Engineer: How does a nanobody grip a patch of helix and loop where greasy side chains and exposed backbone lie among charged groups? The target is a phosphopantetheine-binding protein from Pseudomonas.

Target sequence: MNTEITKRVFAIVRNHLPADSFATAFDSDTELQTLGLDSLAVAGVIVSLEETFGLRFPSQRITRQTFESVRTICAAIEDLVVAASAASQP

Starting nanobody: QVQLVESGGGPVEAGGSLRLSCAASGRTSSILAMAWFRQAPGKEREFLSVLFFLGNTTSIADSVKGRFTMSRDPAKITVYLQMNGLKPEDTAVYYCAAGKKLNIFTYGSTSSYDDWGQGTQVTVSS

Co-folded model of the target and the binder:
């Protein structure tokens, strides 16, 4: 996984965690729900990811599994890039 | 800022091959995509290929698919465009571009890239 992508995803997720979880250490495998990332915060994370990377999450990828951890978010970004690179340019 | 320097252009006979290189320097850690475009005289820049620095995923324009291949150096921020079966219609200035976003729906647009090289001339004689 690209280090810059992971770094940006960590920063975005951390910015949407509750203030009392802000100093909690976590890694790419930590379940984000245990850190207090609720559904409203996930919506904010989605908007930030879409803006930071220049991409869009299709509705079928907006699932609890996709936003379980930093690792699963990064994997979803990779899947979107792979899908887009396979399509013909208009 | 990122500085991009293309090399490897020049004259070549029809049917021949060239490999273009683009070396990036400066603040290269923020680059998520690099692309090749070309511009023939009097025309707009035409998208050729993009490489995403995420699994080294590439896309190539239909007009050059099968003849052109994009790749990268595993050790540094350098990308290549291998051009085979060159035709007089491939005569153009070839540009390297780099972007800080993936821009996965607009990677064929020049507006998706933040930094550009000076270009390298490719001239294909018949």

Analyst: It has to cover the nonpolar surface while satisfying nearby polar groups. Here CDR1 meets the target's R8, CDR2 lies against its helices, and CDR3 pairs backbones with its F53 and G54. Numbering runs sequentially along each chain, with no antibody scheme. All structures and binding effects here are computed, not measured.

Engineer: Take the starting design as the reference. Its I104, in CDR3, hydrogen-bonds to the backbone of target G54 and rests on L55, L80, V81 and A84. What does I104L do?

Analyst: Predicted binding is unchanged, so the reference stays. Leucine keeps all those contacts, suggesting that this nonpolar patch accepts either shape.

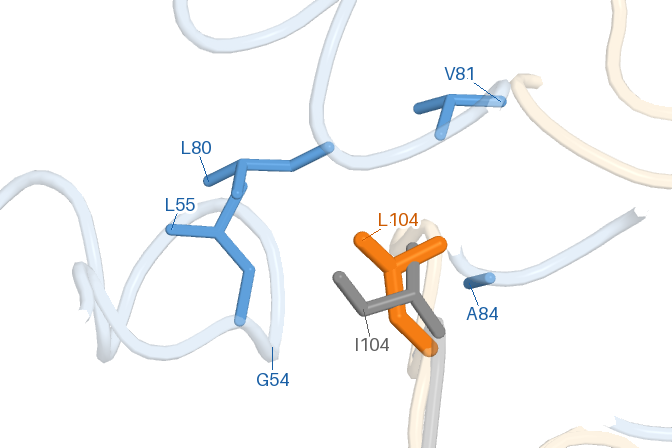
The I104L swap beside target G54, L55, L80, V81 and A84, with the old side chain gray, the new one orange and the target blue. Each close-up shows one of several predicted models, with close polar atoms joined by dashes; the description keeps to bonds found in a majority of the models.

Engineer: One mutant combines S59H, F105K and G108Q. In CDR2, S59 touches target S85; in CDR3, F105 lies against target R56 and G108 has no steady partner.

Analyst: Predicted binding is much weaker, and no reliable complex emerges. Lysine might repel target R56, but the three swaps cannot be judged separately.

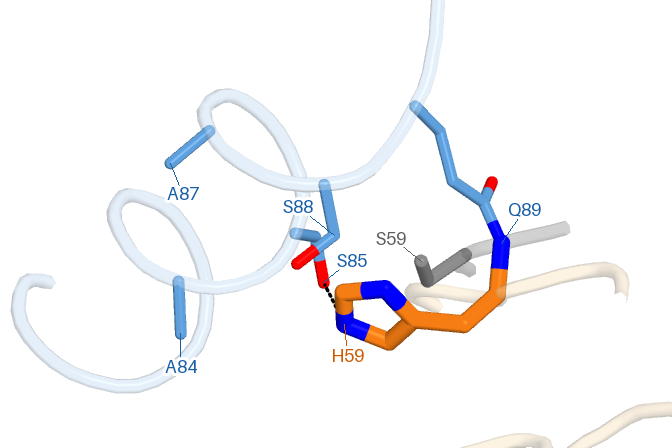
The S59H swap near target A84, S85, S88 and Q89.

Engineer: What about Y107F? That CDR3 tyrosine only grazes target A84.

Analyst: Predicted binding is improved, and this becomes the reference. F107 settles against target S88 and P90, while binder D62 gains contact with target Q89. Without its hydroxyl, the ring probably lies more easily along this stretch.

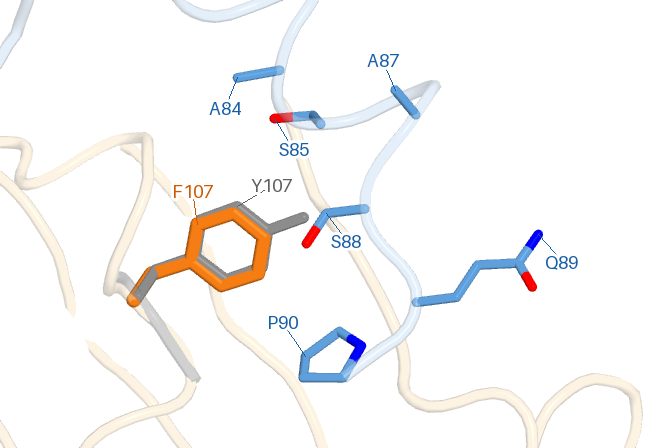
The Y107F swap near target A84, S88, Q89 and P90.

Engineer: T58 in CDR2 just brushes target S85. How does T58L fare?

Analyst: It reduces predicted binding. Leucine hardly reaches S85 either, and binder D62 loses target Q89. The extra nonpolar bulk apparently finds nothing to cover.

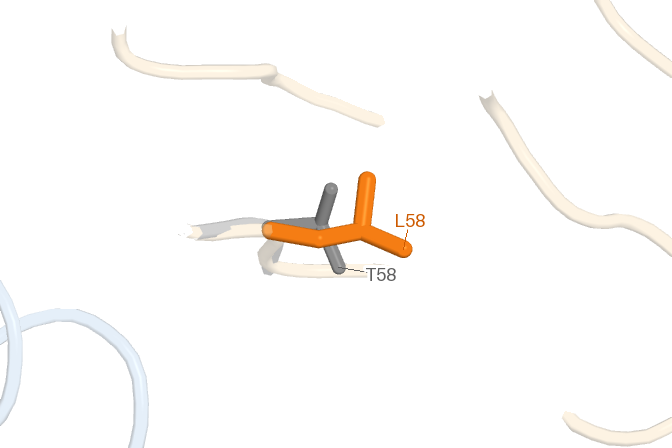
The T58L swap, with no target residue close enough to be drawn.

Engineer: L54, also in CDR2, sits against target I5, I77, E78 and V81. And L54P?

Analyst: Predicted binding is stronger, making this the new reference. Proline touches only target N2 and I5, and binder L32 and K101 lose target I5 and F53, respectively. However, binder F52 and T57 now meet target S85, with T57 forming a hydrogen bond. The loop seems to settle differently, so the benefit may come from its neighbors.

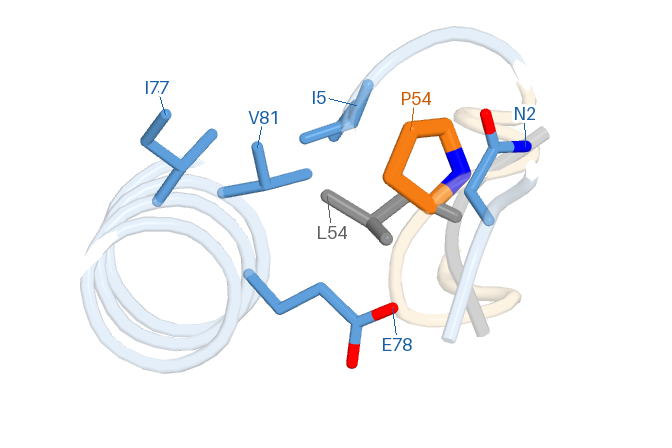
The L54P swap near target N2, I5, I77, E78 and V81.

Engineer: Besides that hydrogen bond, T57 contacts target V81, V82 and S85. What happens with T57V?

Analyst: Predicted binding is sharply reduced. Valine touches the same residues but cannot form the bond. Binder F52 and S59 also lose target S85, although K101 regains target F53. Since valine and threonine are similar in shape, the hydroxyl is the likely difference.

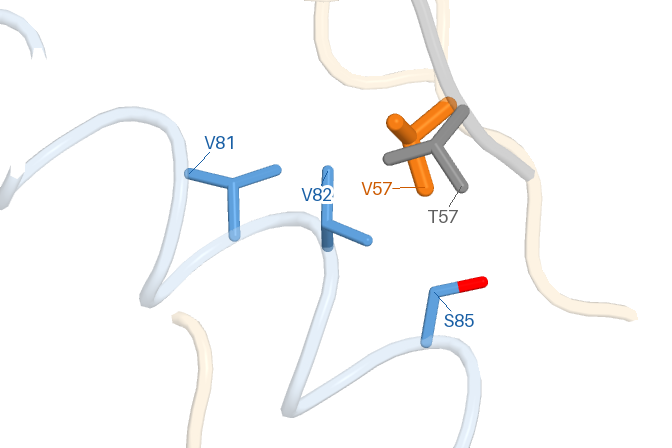
The T57V swap beside target V81, V82 and S85.

Engineer: Back at P54, which touches target N2 and I5, what does P54I give?

Analyst: About the same predicted binding, so proline stays. Isoleucine reaches target I5, E78 and V81. Binder L32 recovers target I5 and binder F53 forms a backbone hydrogen bond to target N2, while F52 and T57 lose some packing on the target helix. The gains and losses appear to balance.

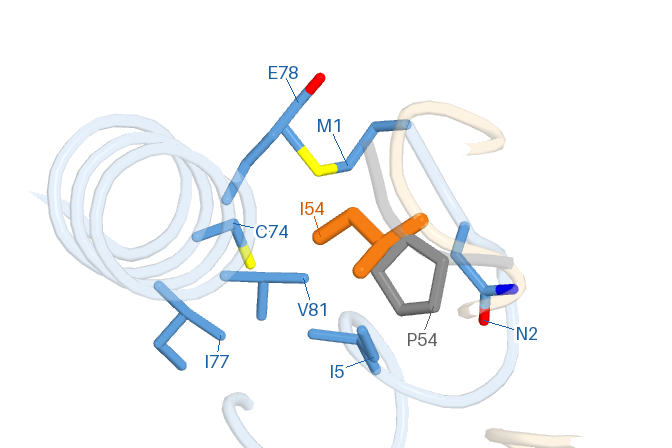
The P54I swap near target N2, I5, E78 and V81.

Engineer: L102 in CDR3 pairs its backbone with target F53 and leans on F53 and V81. How about L102I?

Analyst: Predicted binding is far weaker, with no dependable placement on the target. Isoleucine branches right beside the backbone, which may disturb the pairing or fit this spot poorly. The same two side chains that are interchangeable at binder position 104 differ greatly here.

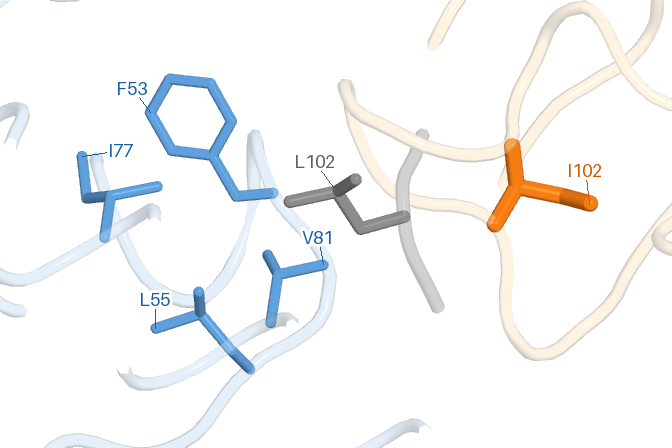
The L102I swap near target F53, L55, I77 and V81.

Engineer: In the current reference, F107 rests on target S88. What comes of F107D?

Analyst: A large drop in predicted binding, and the binding mode becomes uncertain. Aspartate is small, charged and costly to strip of water. Together with the tyrosine comparison, that suggests a preference for a nonpolar ring.

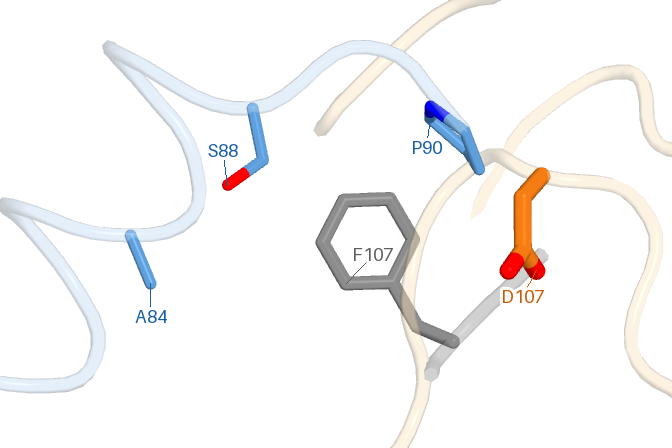
The F107D swap laid onto the earlier design's pose, near target A84, S88 and P90.

Engineer: S30 in CDR1 hydrogen-bonds through its backbone to target R8. What does S30R do?

Analyst: That mutant has much weaker predicted binding. The bond survives, but the new arginine puts positive charge close to R8, so repulsion is a likely cause. Binder T57 also loses packing against target V81 and S85.

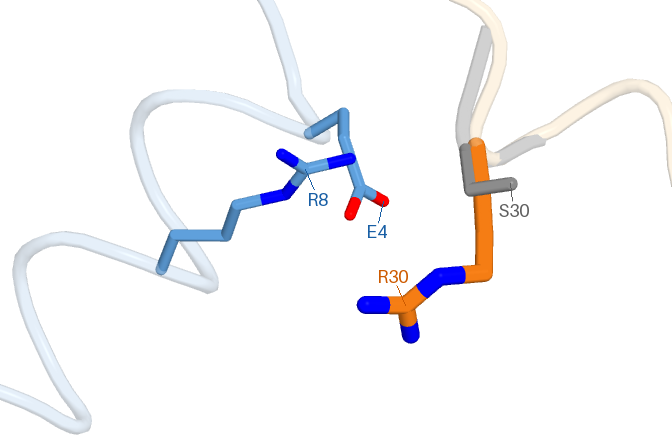
The S30R swap near target E4 and R8.

Engineer: G55 in CDR2 makes only glancing contact with target E78 and V82. And G55N?

Analyst: Predicted binding is greatly reduced, and no convincing arrangement is found. There may be no room for a side chain, or the loop may need glycine's backbone freedom. Light contact does not mean a position is free to vary.

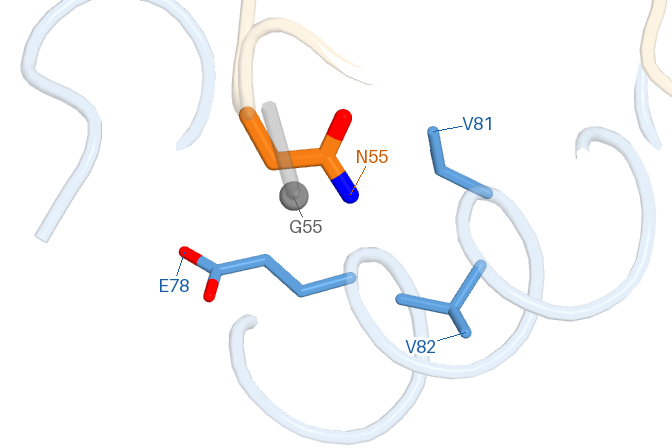
The G55N swap near target E78, V81 and V82.

Engineer: Consider F52W, T57V and I104L together. F52, in CDR2, touches target V81 and S85; T57 contacts those and V82, hydrogen-bonding to S85; I104 bonds to target G54 and covers L55, V81 and A84.

Analyst: Predicted binding is essentially unchanged, and the reference stands. Valine again gives up the hydrogen bond, but W52 adds target A84, L104 adds target L80, and binder K101 gains target F53. Since T57V alone is so costly, the other two swaps seem to compensate, though their shares are unknown.

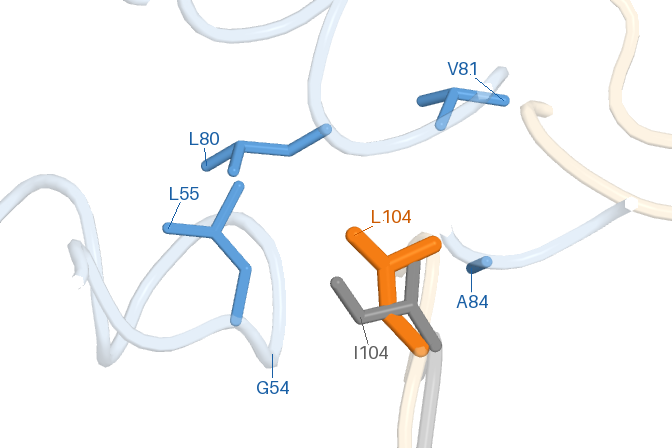
The I104L swap in this mutant, beside target G54, L55, L80, V81 and A84.

Engineer: What if P54, against target N2 and I5, is changed by P54N?

Analyst: Predicted binding is much weaker, with no trustworthy pose. Leucine, proline and isoleucine are all nonpolar, whereas asparagine presumably brings an unsatisfied amide against target I5.

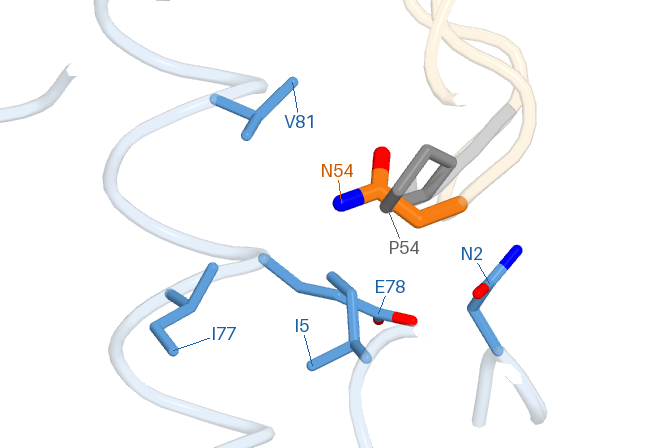
The P54N swap laid onto the earlier design's pose, near target N2, I5, I77, E78 and V81.

Engineer: Another mutant carries F52V, G55K and L102F. F52 contacts target V81 and S85, G55 skims target E78 and V82, and L102 pairs with target F53 and touches V81.

Analyst: Predicted binding falls steeply, and the nanobody cannot be placed reliably. Lost coverage at position 52 or crowding at 55 or 102 could each contribute; no single swap can be blamed.

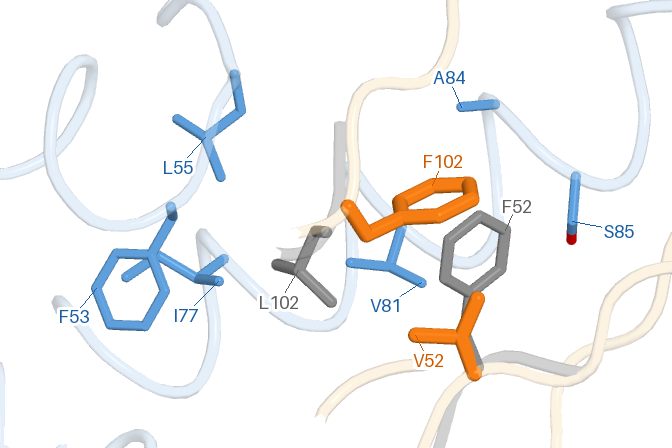
The L102F and F52V swaps laid onto the earlier design's pose, near target F53, L55, V81, A84 and S85.

Engineer: K100 in CDR3 makes a backbone hydrogen bond to target R8. How does K100D compare?

Analyst: Predicted binding is far weaker. The bond remains, so the contacts do not explain the loss. An acid near an arginine might look attractive, but a backbone contact says little about where the side chain points.

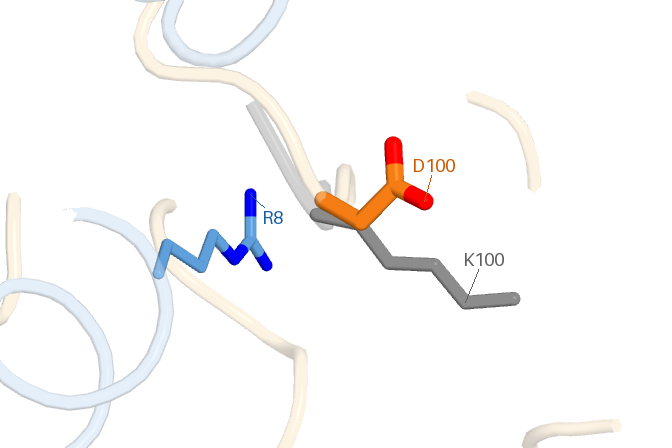
The K100D swap beside target R8.

Engineer: What about F52W, I104L and F105E? F52 touches target V81 and S85, I104 bonds to target G54 and covers L55, V81 and A84, and F105 lies on target L55 and R56.

Analyst: This gives stronger predicted binding, and all three swaps enter the reference. W52 adds target A84, L104 adds target L80, and binder K101 gains target F53, while binder T57 and S59 lose target V82 and S85, respectively. E105 scarcely touches target R56, so any charge attraction is speculative. Broader nonpolar coverage with the T57 hydroxyl retained is a plausible reason, but no swap earns the credit alone.

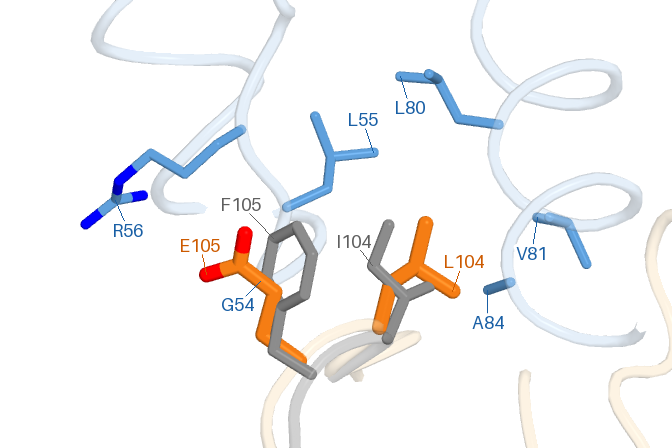
The I104L and F105E swaps near target G54, L55, R56, L80, V81 and A84.

Engineer: L32 in CDR1 nestles against target E4, R8 and F53. What does L32T do?

Analyst: Predicted binding is greatly reduced, leaving no well-defined complex. Threonine is probably too short and polar to cover the target's ring and the carbon stems of its charged residues.

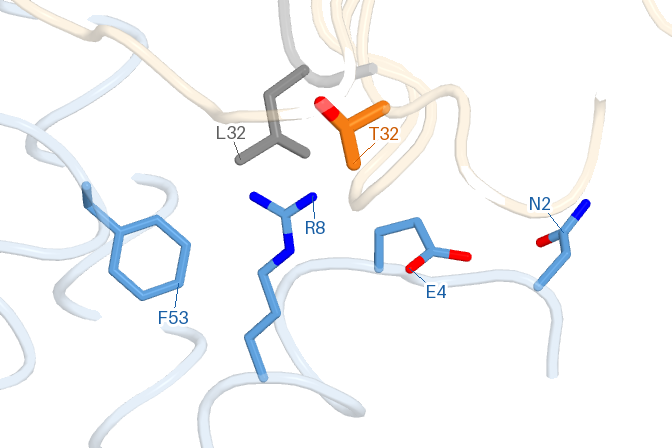
The L32T swap near target N2, E4, R8 and F53.

Engineer: And L32N, replacing the same leucine against target E4, R8 and F53?

Analyst: Predicted binding is again much weaker. Asparagine only grazes R8 and F53. Binder K101 trades target T52 for G54, and binder P54 and T57 lose packing on target N2 and S85, respectively. Asparagine roughly resembles leucine in shape, so nonpolar character seems to matter.

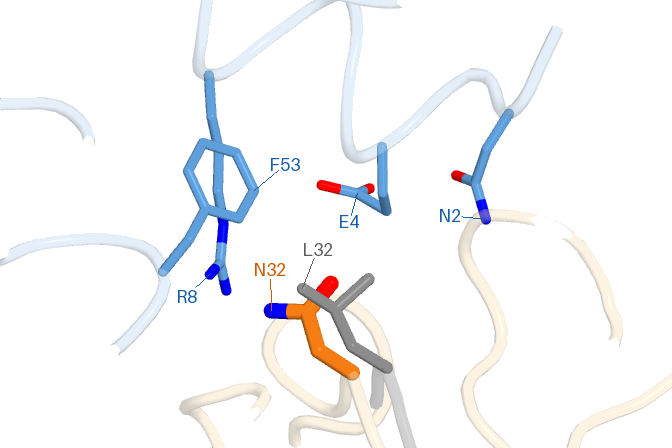
The L32N swap near target N2, E4, R8 and F53.

Engineer: Which design comes out best overall?

Analyst: The one carrying F52W, L54P, I104L, F105E and Y107F. Its predicted binding is much stronger than the starting design's, and its interface is modelled with confidence.

Final nanobody: QVQLVESGGGPVEAGGSLRLSCAASGRTSSILAMAWFRQAPGKEREFLSVLWFPGNTTSIADSVKGRFTMSRDPAKITVYLQMNGLKPEDTAVYYCAAGKKLNLETFGSTSSYDDWGQGTQVTVSS

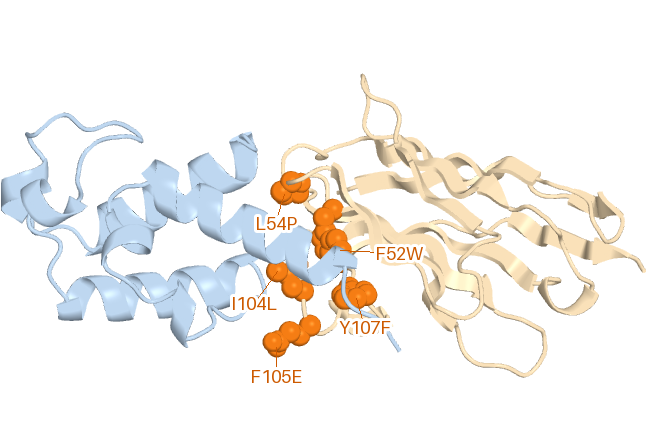
The whole final complex, with the target pale blue, the binder pale orange and side chains that differ from the start as orange spheres.

Engineer: So what does this target want from a binder?

Analyst: The predictions favor CDR3 backbone pairing, from binder positions 102 to 104 onto target F53 and G54, surrounded by nonpolar packing. In the binder, that means leucine at 32 and 102, leucine or isoleucine at 104, proline or isoleucine at 54, an aromatic ring at 52 and phenylalanine at 107. They also favor keeping G55 and the T57 hydroxyl that bonds to target S85. Binder S30 and K100 hold target R8 through their backbones, and K101 forms a salt bridge with target E51.

They disfavor polar replacements at binder positions 32 and 54, aspartate at 100 or 107, arginine at 30 beside target R8, leucine at 58, and branching next to the backbone at 102.